Student: What kind of surface does the binder cover on this target, a four helix bundle protein from Chitinophagaceae?

Tutor: It covers a mostly helical face, where aromatic and aliphatic side chains lie among charged ones. The structures and outcomes we discuss are all computed, with no measured affinities behind them.

Student: Here is the target sequence: MFLKLNHQKLDVYDASQRLVFECYKLCKSLPPEERFGMISQVRRAALSIHLNISEGASRKSQTERKRYYEIARGSIVELDASLDVANSLNYIRKEDISDLGKAIIRCFQILSGLMR

And this is the 86-residue starting minibinder: DDLEFLIEIISDFYDELKAKAIKNGGKDIKKYTKQFLKFSRSFYKEINGSGNFDLDYDDLEKKFENFSIKTFDKIYEIVIKKIKSQ

Folding the sequences together gives this model.
């Protein structure tokens, strides 16, 4: 009860670290021609998600925390859209990135809860 | 290679934190150093399983009288060296 919000902050921190790991692992499967395109975009989005979650967790103001969490959630949507493009280009199959998908869903769900 | 993979993630995270620290005039350098060490420890454990990645912020703070961007750079080098020595 007393630590419910603290547990959610720890859970989303851990989920976003998993998300970073899975994104970098995914990028090893992308073709080298995407180094400065999709690879760069995916890596930057993953780090942005984790950094904004970390910033939000450190803020005392609920309004400031919500702002950082909104940015992180927006970066998750951007990441998911990039993965749709990667799938359409046949770089990946959704079945092969299920652990990343789990991390995306978990981050999104926890952030949405924290922003209420 | 797990070692190269770990170094790549850690270095990218370091670069992002350093950019934020420079942008705010170094005010949050201690906070970003703590984030960097926590991140590095967690990823070291993720890739290597168990293992002794015992670079604690409080121990490092005692070694450095002033925390600056230059101090952060030195801590980055210590982390990379420790990872490579495993």
């Amino acid at each position: 009860m007393f630590l419910k919000l603290n547990h959610q902050k720890l859970d989303v921190y851990d989920a976003s670290q998993r998300l970073v790991f899975e994104c970098y692992k995914l990028c090893k499967s992308l073709p080298p021609e995407e180094r400065f395109g999709m690879i760069s975009q995916v890596r930057r989005a993953a780090l942005s998600i984790h950094l904004n979650i970390s910033e939000g967790a450190s803020r005392k103001s609920q309004t400031e925390r919500k702002r950082y969490y909104e940015i992180a959630r927006g970066s998750i949507v951007e990441l998911d859209a990039s993965l749709d493009v990667a799938n359409s280009l046949n770089y990946i199959r959704k079945e092969d990135i299920s652990d990343l998908g789990k991390a995306i869903i978990r981050c999104f769900q926890i952030l949405s809860g924290l922003m209420r | 290679d797990d070692l190269e993979f770990l170094i790549e993630i850690i270095s990218d995270f370091y670069d992002e934190l350093k950019a934020k620290a420079i942008k705010n005039g170094g005010k949050d350098i201690k906070k970003y150093t703590k984030q960097f060490l926590k991140f590095s420890r967690s990823f070291y454990k993720e890739i290597n399983g168990s293992g002794n990645f015992d670079l604690d912020y409080d121990d490092l703070e005692k070694k450095f009288e002033n925390f600056s961007i230059k101090t952060f750079d030195k801590i980055y080098e210590i982390v990379i060296k420790k990872i490579k020595s495993q």

How do they fit together?

Tutor: The binder uses its first two helices. On helix 1, Phe5 and Ile9 lie against the target's Tyr24, while Phe13 and Leu17 meet its Leu51. On helix 2, Phe43 and Ile47 touch the target's Phe21. Salt bridges border these contacts. We compare each design with the working design, meaning the best so far.

Student: Where does the S42G design land relative to the starting binder?

Tutor: Above it in predicted binding, so it becomes the working design. Ser42, on helix 2, only grazes the target's Gln17, and glycine does likewise. Elsewhere, binder Ile9 gains contact with the target's Val20 and Phe21, and binder Glu4 pairs with its Lys28, while some other packing is lost. The helices may settle differently, but nothing at position 42 explains the gain.

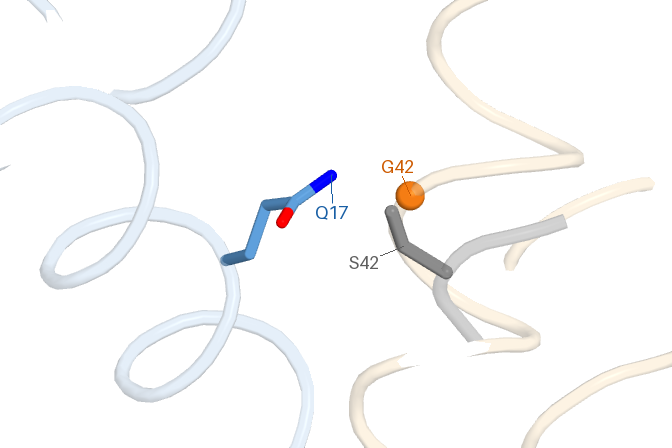
S42G beside the target's Gln17, with the old side chain in gray, the new in orange and target residues in blue. These views use one predicted model apiece and draw its polar contacts as dashes; only those that persist from model to model count as bonds in the text.

Student: With I9E, F13Y and E46M together, does the binder hold the target more tightly or more loosely?

Tutor: Far more loosely, by prediction, so the swaps are dropped. Before them, Ile9 rests on the target's Val20, Phe21 and Tyr24, Phe13 on its Leu47, His50 and Leu51, and Glu46 pairs with its Arg18. Afterward, no reliable binding arrangement emerges, so there are no new contacts to inspect. Putting a charge and a hydroxyl against greasy surfaces could be costly, but we cannot assign the loss to any one swap.

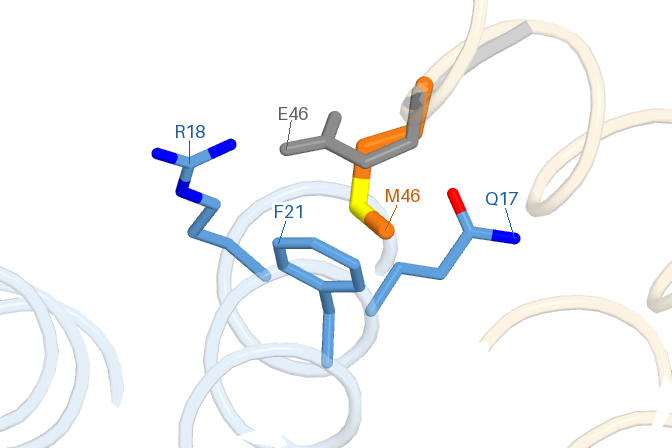
E46M, with the variant laid onto the earlier design's pose, near the target's Gln17, Arg18 and Phe21.

Student: Does E8D strengthen or weaken the complex?

Tutor: It is predicted to do neither, and Glu8 stays. On helix 1, that glutamate touches the target's Tyr24 and forms salt bridges with Lys28 and Arg43. The shorter aspartate keeps Tyr24 and Arg43 but loses Lys28, which suggests that this lysine pairing adds little.

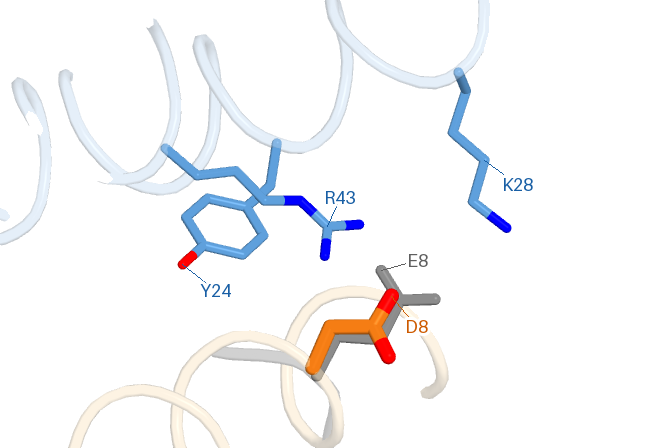
E8D with the target's Tyr24, Lys28 and Arg43.

Student: Gain, loss or no change from D12S?

Tutor: A predicted loss, so we keep Asp12. This helix 1 aspartate lies against the target's Tyr24, hydrogen-bonds to it and pairs with Arg43. Serine preserves the hydrogen bond but gives up the packing and the salt bridge, and the binder's links to target Lys28 also disappear. A small neutral side chain probably cannot replace a carboxylate that serves both tyrosine and arginine.

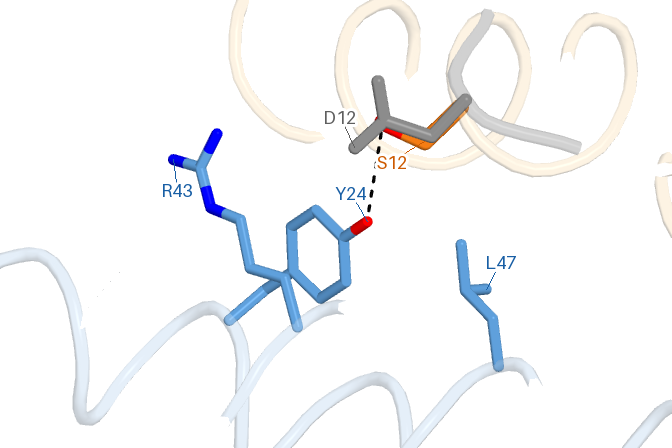
D12S near the target's Tyr24, Arg43 and Leu47.

Student: After G42N, does the binder bind more or less avidly?

Tutor: Apparently neither; computed binding looks unchanged, and Gly42 remains. Where glycine hardly reaches the target's Gln17, asparagine leans on it and makes a hydrogen bond. Other contacts come and go, perhaps offsetting that. Since asparagine does as well as glycine, small size alone cannot explain glycine's advantage over serine.

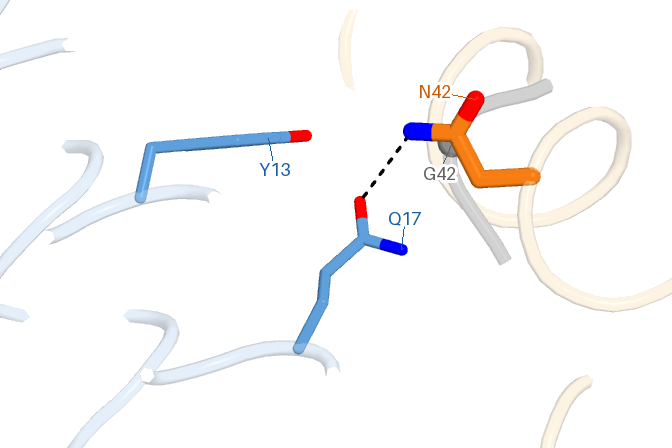
G42N beside the target's Tyr13 and Gln17.

Student: Which direction does binding move with F13W?

Tutor: Downward, in the prediction, so Phe13 stays. Tryptophan meets the same target residues as phenylalanine: Leu47, His50 and Leu51. However, the binder's Phe39 loses contact with the target's Leu51 and Ser54. My inference is that the larger ring crowds its neighbour on helix 2, and that the packing gained elsewhere does not compensate.

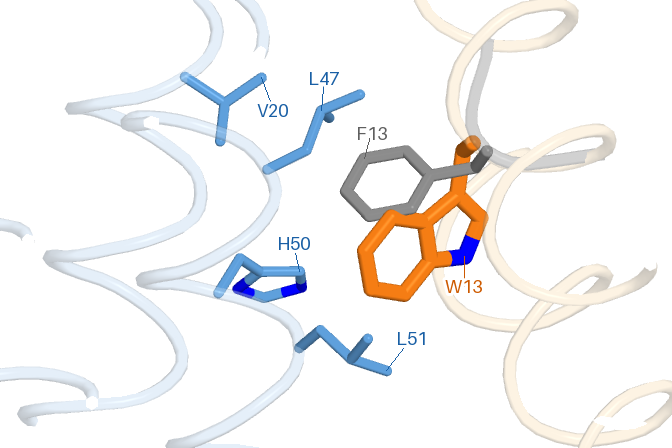
F13W among the target's Val20, Leu47, His50 and Leu51.

Student: Where does a design with F5W, K38H and I47F land against the working design?

Tutor: Below it in predicted binding, and none of these carries forward. Phe5 touches the target's Phe21, Lys25 and Lys28, whereas tryptophan keeps only the lysines. On helix 2, His38 retains lysine's contact with target Tyr13 and adds a hydrogen bond, while Phe47 meets target Phe21 as isoleucine does. The binder's Glu4 also loses its salt bridge. Losing the ring contact at position 5 may matter, but the swaps are not tested separately.

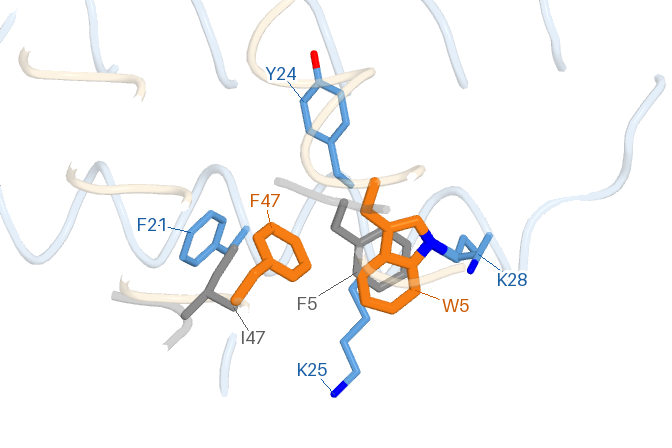
F5W and I47F with the target's Phe21, Tyr24, Lys25 and Lys28.

Student: Does F39Y make binding tighter or looser?

Tutor: Neither; it is expected to bind about as well, and we retain Phe39. That helix 2 ring contacts the target's Tyr13, His50, Leu51 and Ser54. Tyrosine keeps all but Tyr13, and binder Ile9 slips off target Phe21. The partly polar surroundings may be why an added hydroxyl is tolerated.

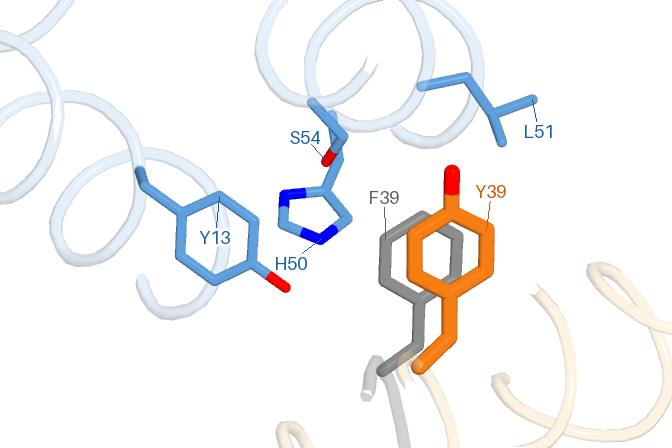
F39Y with the target's Tyr13, His50, Leu51 and Ser54.

Student: Is the complex strengthened or weakened by E16M?

Tutor: Strengthened, according to the prediction, and this becomes the working design. In the previous one, Glu16 on helix 1 touches only the target's Leu51. Methionine spreads across Leu47, Ser48 and Leu51, and the binder's Leu17 and Lys20 now reach Leu51 too. A flexible, nonpolar side chain probably suits those leucines better than a carboxylate. The gain comes even though the salt bridges to target Lys28 are lost.

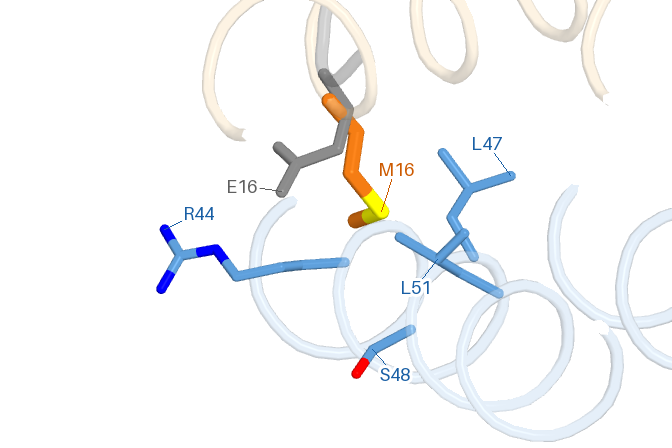
E16M near the target's Arg44, Leu47, Ser48 and Leu51.

Student: Is I75V a gain, a loss or no change?

Tutor: No predicted change, so Ile75 stays. It sits on binder helix 4, and neither isoleucine nor the slightly smaller valine makes lasting contact with the target.

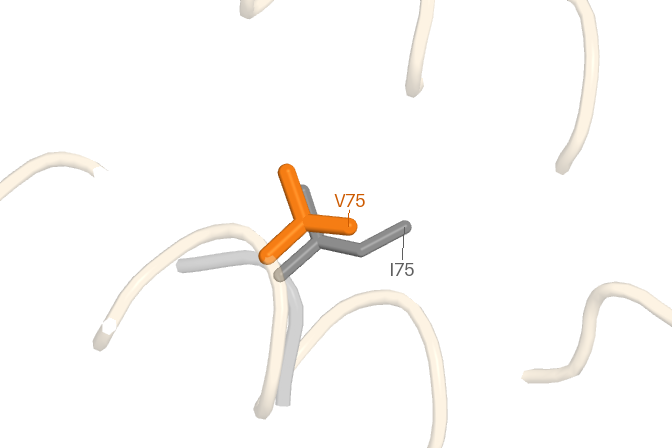
I75V, with no target residue close enough to be drawn.

Student: Is binding more or less avid after K38E?

Tutor: Neither, it seems from the modelling, and Lys38 is kept. The lysine rests against the target's Tyr13, while glutamate only brushes Tyr13 and Gln17. Reversing the charge and loosening the contact have little effect, suggesting that this position contributes little.

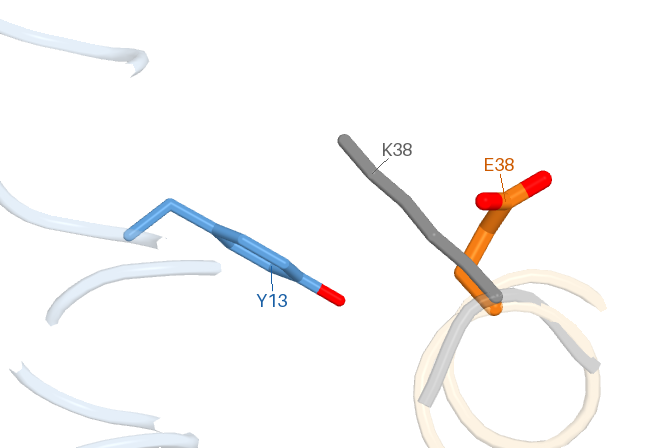
K38E beside the target's Tyr13.

Student: Which way does I47T move binding?

Tutor: Nowhere; the prediction stays flat, and we keep Ile47. In the working design, isoleucine only skims the target's Phe21. Threonine sits against that ring more fully, yet brings no benefit. This looks like an edge position that tolerates a smaller, more polar residue.

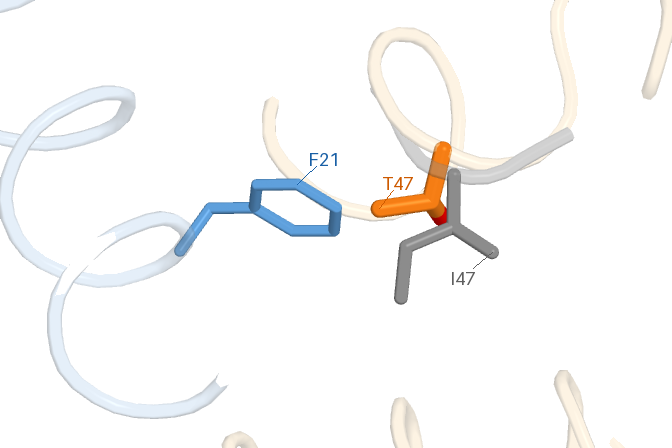
I47T beside the target's Phe21.

Student: Where does Q35R land relative to the working design?

Tutor: On par in predicted binding, so it is not adopted. Gln35, on helix 2, makes only glancing contact with the target's Leu51, Ser54 and Glu55. Arginine lies along Ser54 and Glu55, forms a salt bridge with Glu55, and hydrogen-bonds to Ser58 and the backbone of Ser54. Meanwhile, binder Met16 shifts from target Leu51 toward Arg44. That shift, or the cost of stripping water from polar groups, may cancel the new bonds.

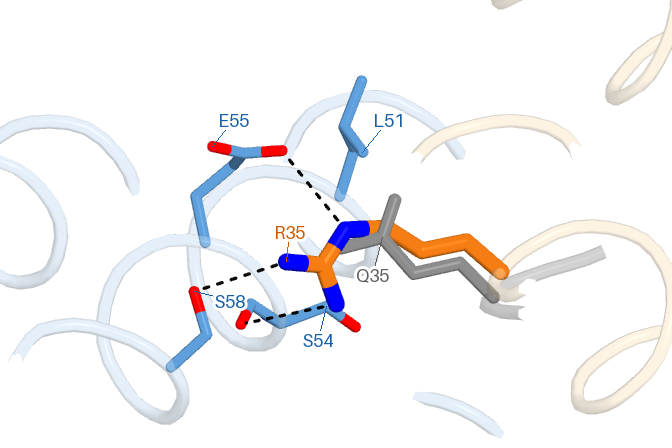
Q35R with the target's Leu51, Ser54, Glu55 and Ser58.

Student: Do A19E, Q35F and E46I together give tighter or looser binding?

Tutor: Tighter, by prediction, and all three enter the working design. Ala19 on helix 1 has no lasting target contact, but glutamate reaches Arg44 for a salt bridge. Phe35 covers the target's Leu51, Ser54, Glu55 and Ser58, an area glutamine hardly touches. Ile46 gives up glutamate's salt bridge with target Arg18 and settles against Gln17 and Phe21. Binder Met16 also adds contact with Arg44. Broader nonpolar coverage and a new charge pair are both plausible contributors, though no single swap can take the credit.

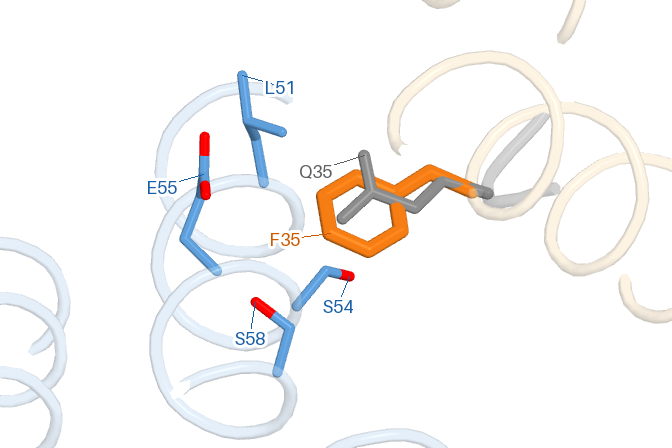
Q35F with the target's Leu51, Ser54, Glu55 and Ser58.

Student: Does F43G strengthen the complex or weaken it?

Tutor: Neither, as modelled, and Phe43 stays. Its ring lies against the target's Gln17, Val20 and Phe21, while glycine scarcely touches Gln17 and Phe21. The binder's Leu6 and Ile9 now meet Phe21 as Phe5 leaves it, and binder Ile46 reaches target Arg18. Such repacking may make up for the missing ring.

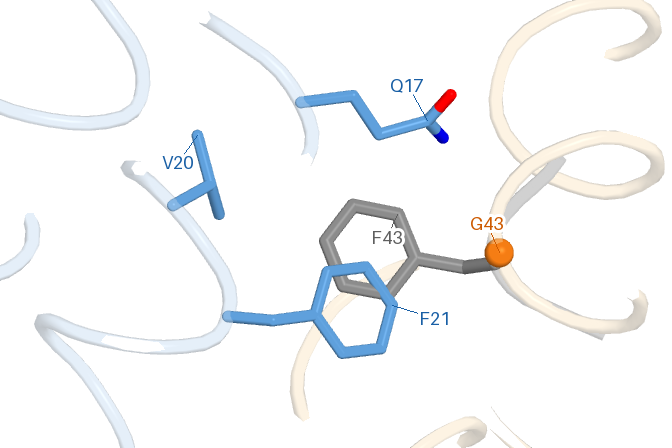
F43G near the target's Gln17, Val20 and Phe21.

Student: And D54G: gain, loss or no change?

Tutor: No change is predicted, so Asp54 remains. It lies in a binder loop, where neither residue holds a contact with the target. Packing around the target's Val20 and Phe21 shifts, with no evident consequence.

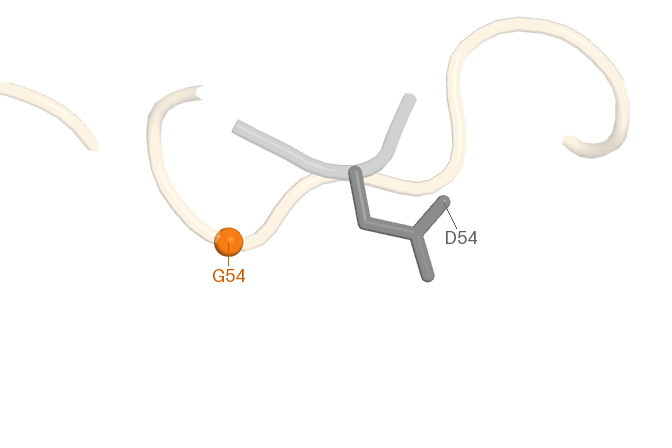
D54G, with the old binder laid onto the new pose and no target residue close enough to be drawn.

Student: Which design is best overall?

Tutor: The one carrying S42G, E16M, A19E, Q35F and E46I. It is predicted to bind far better than the starting binder, and its interface is modelled with confidence.

Its sequence is: DDLEFLIEIISDFYDMLKEKAIKNGGKDIKKYTKFFLKFSRGFYKIINGSGNFDLDYDDLEKKFENFSIKTFDKIYEIVIKKIKSQ

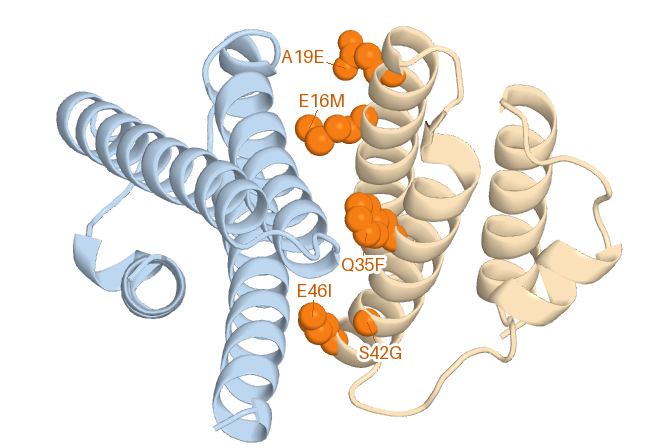
The whole final complex, with the target in pale blue, the binder in pale orange and side chains that differ from the start as orange spheres.

Student: What does this target want from a binder?

Tutor: The predictions favor nonpolar coverage of two target patches. Around Leu47, His50 and Leu51, that means the binder's Phe13, a flexible hydrophobic residue such as Met16, and phenylalanine or tyrosine at 39. Around Phe21 and Tyr24, the best design uses Phe5 and Ile9. They also favor an acid at binder position 12, near the target's Tyr24 and Arg43, and accept either acid at 8. Glu19, Phe35 and Ile46 are supported as a set.

Glycine or asparagine serves at binder position 42, while 38, 43 and 47 each tolerate a quite different side chain. The predictions argue against serine at 12, tryptophan at 13 and both combinations that alter 5 or 9. Extra polar bonds alone, as with Arg35 or Asn42, bring no predicted gain.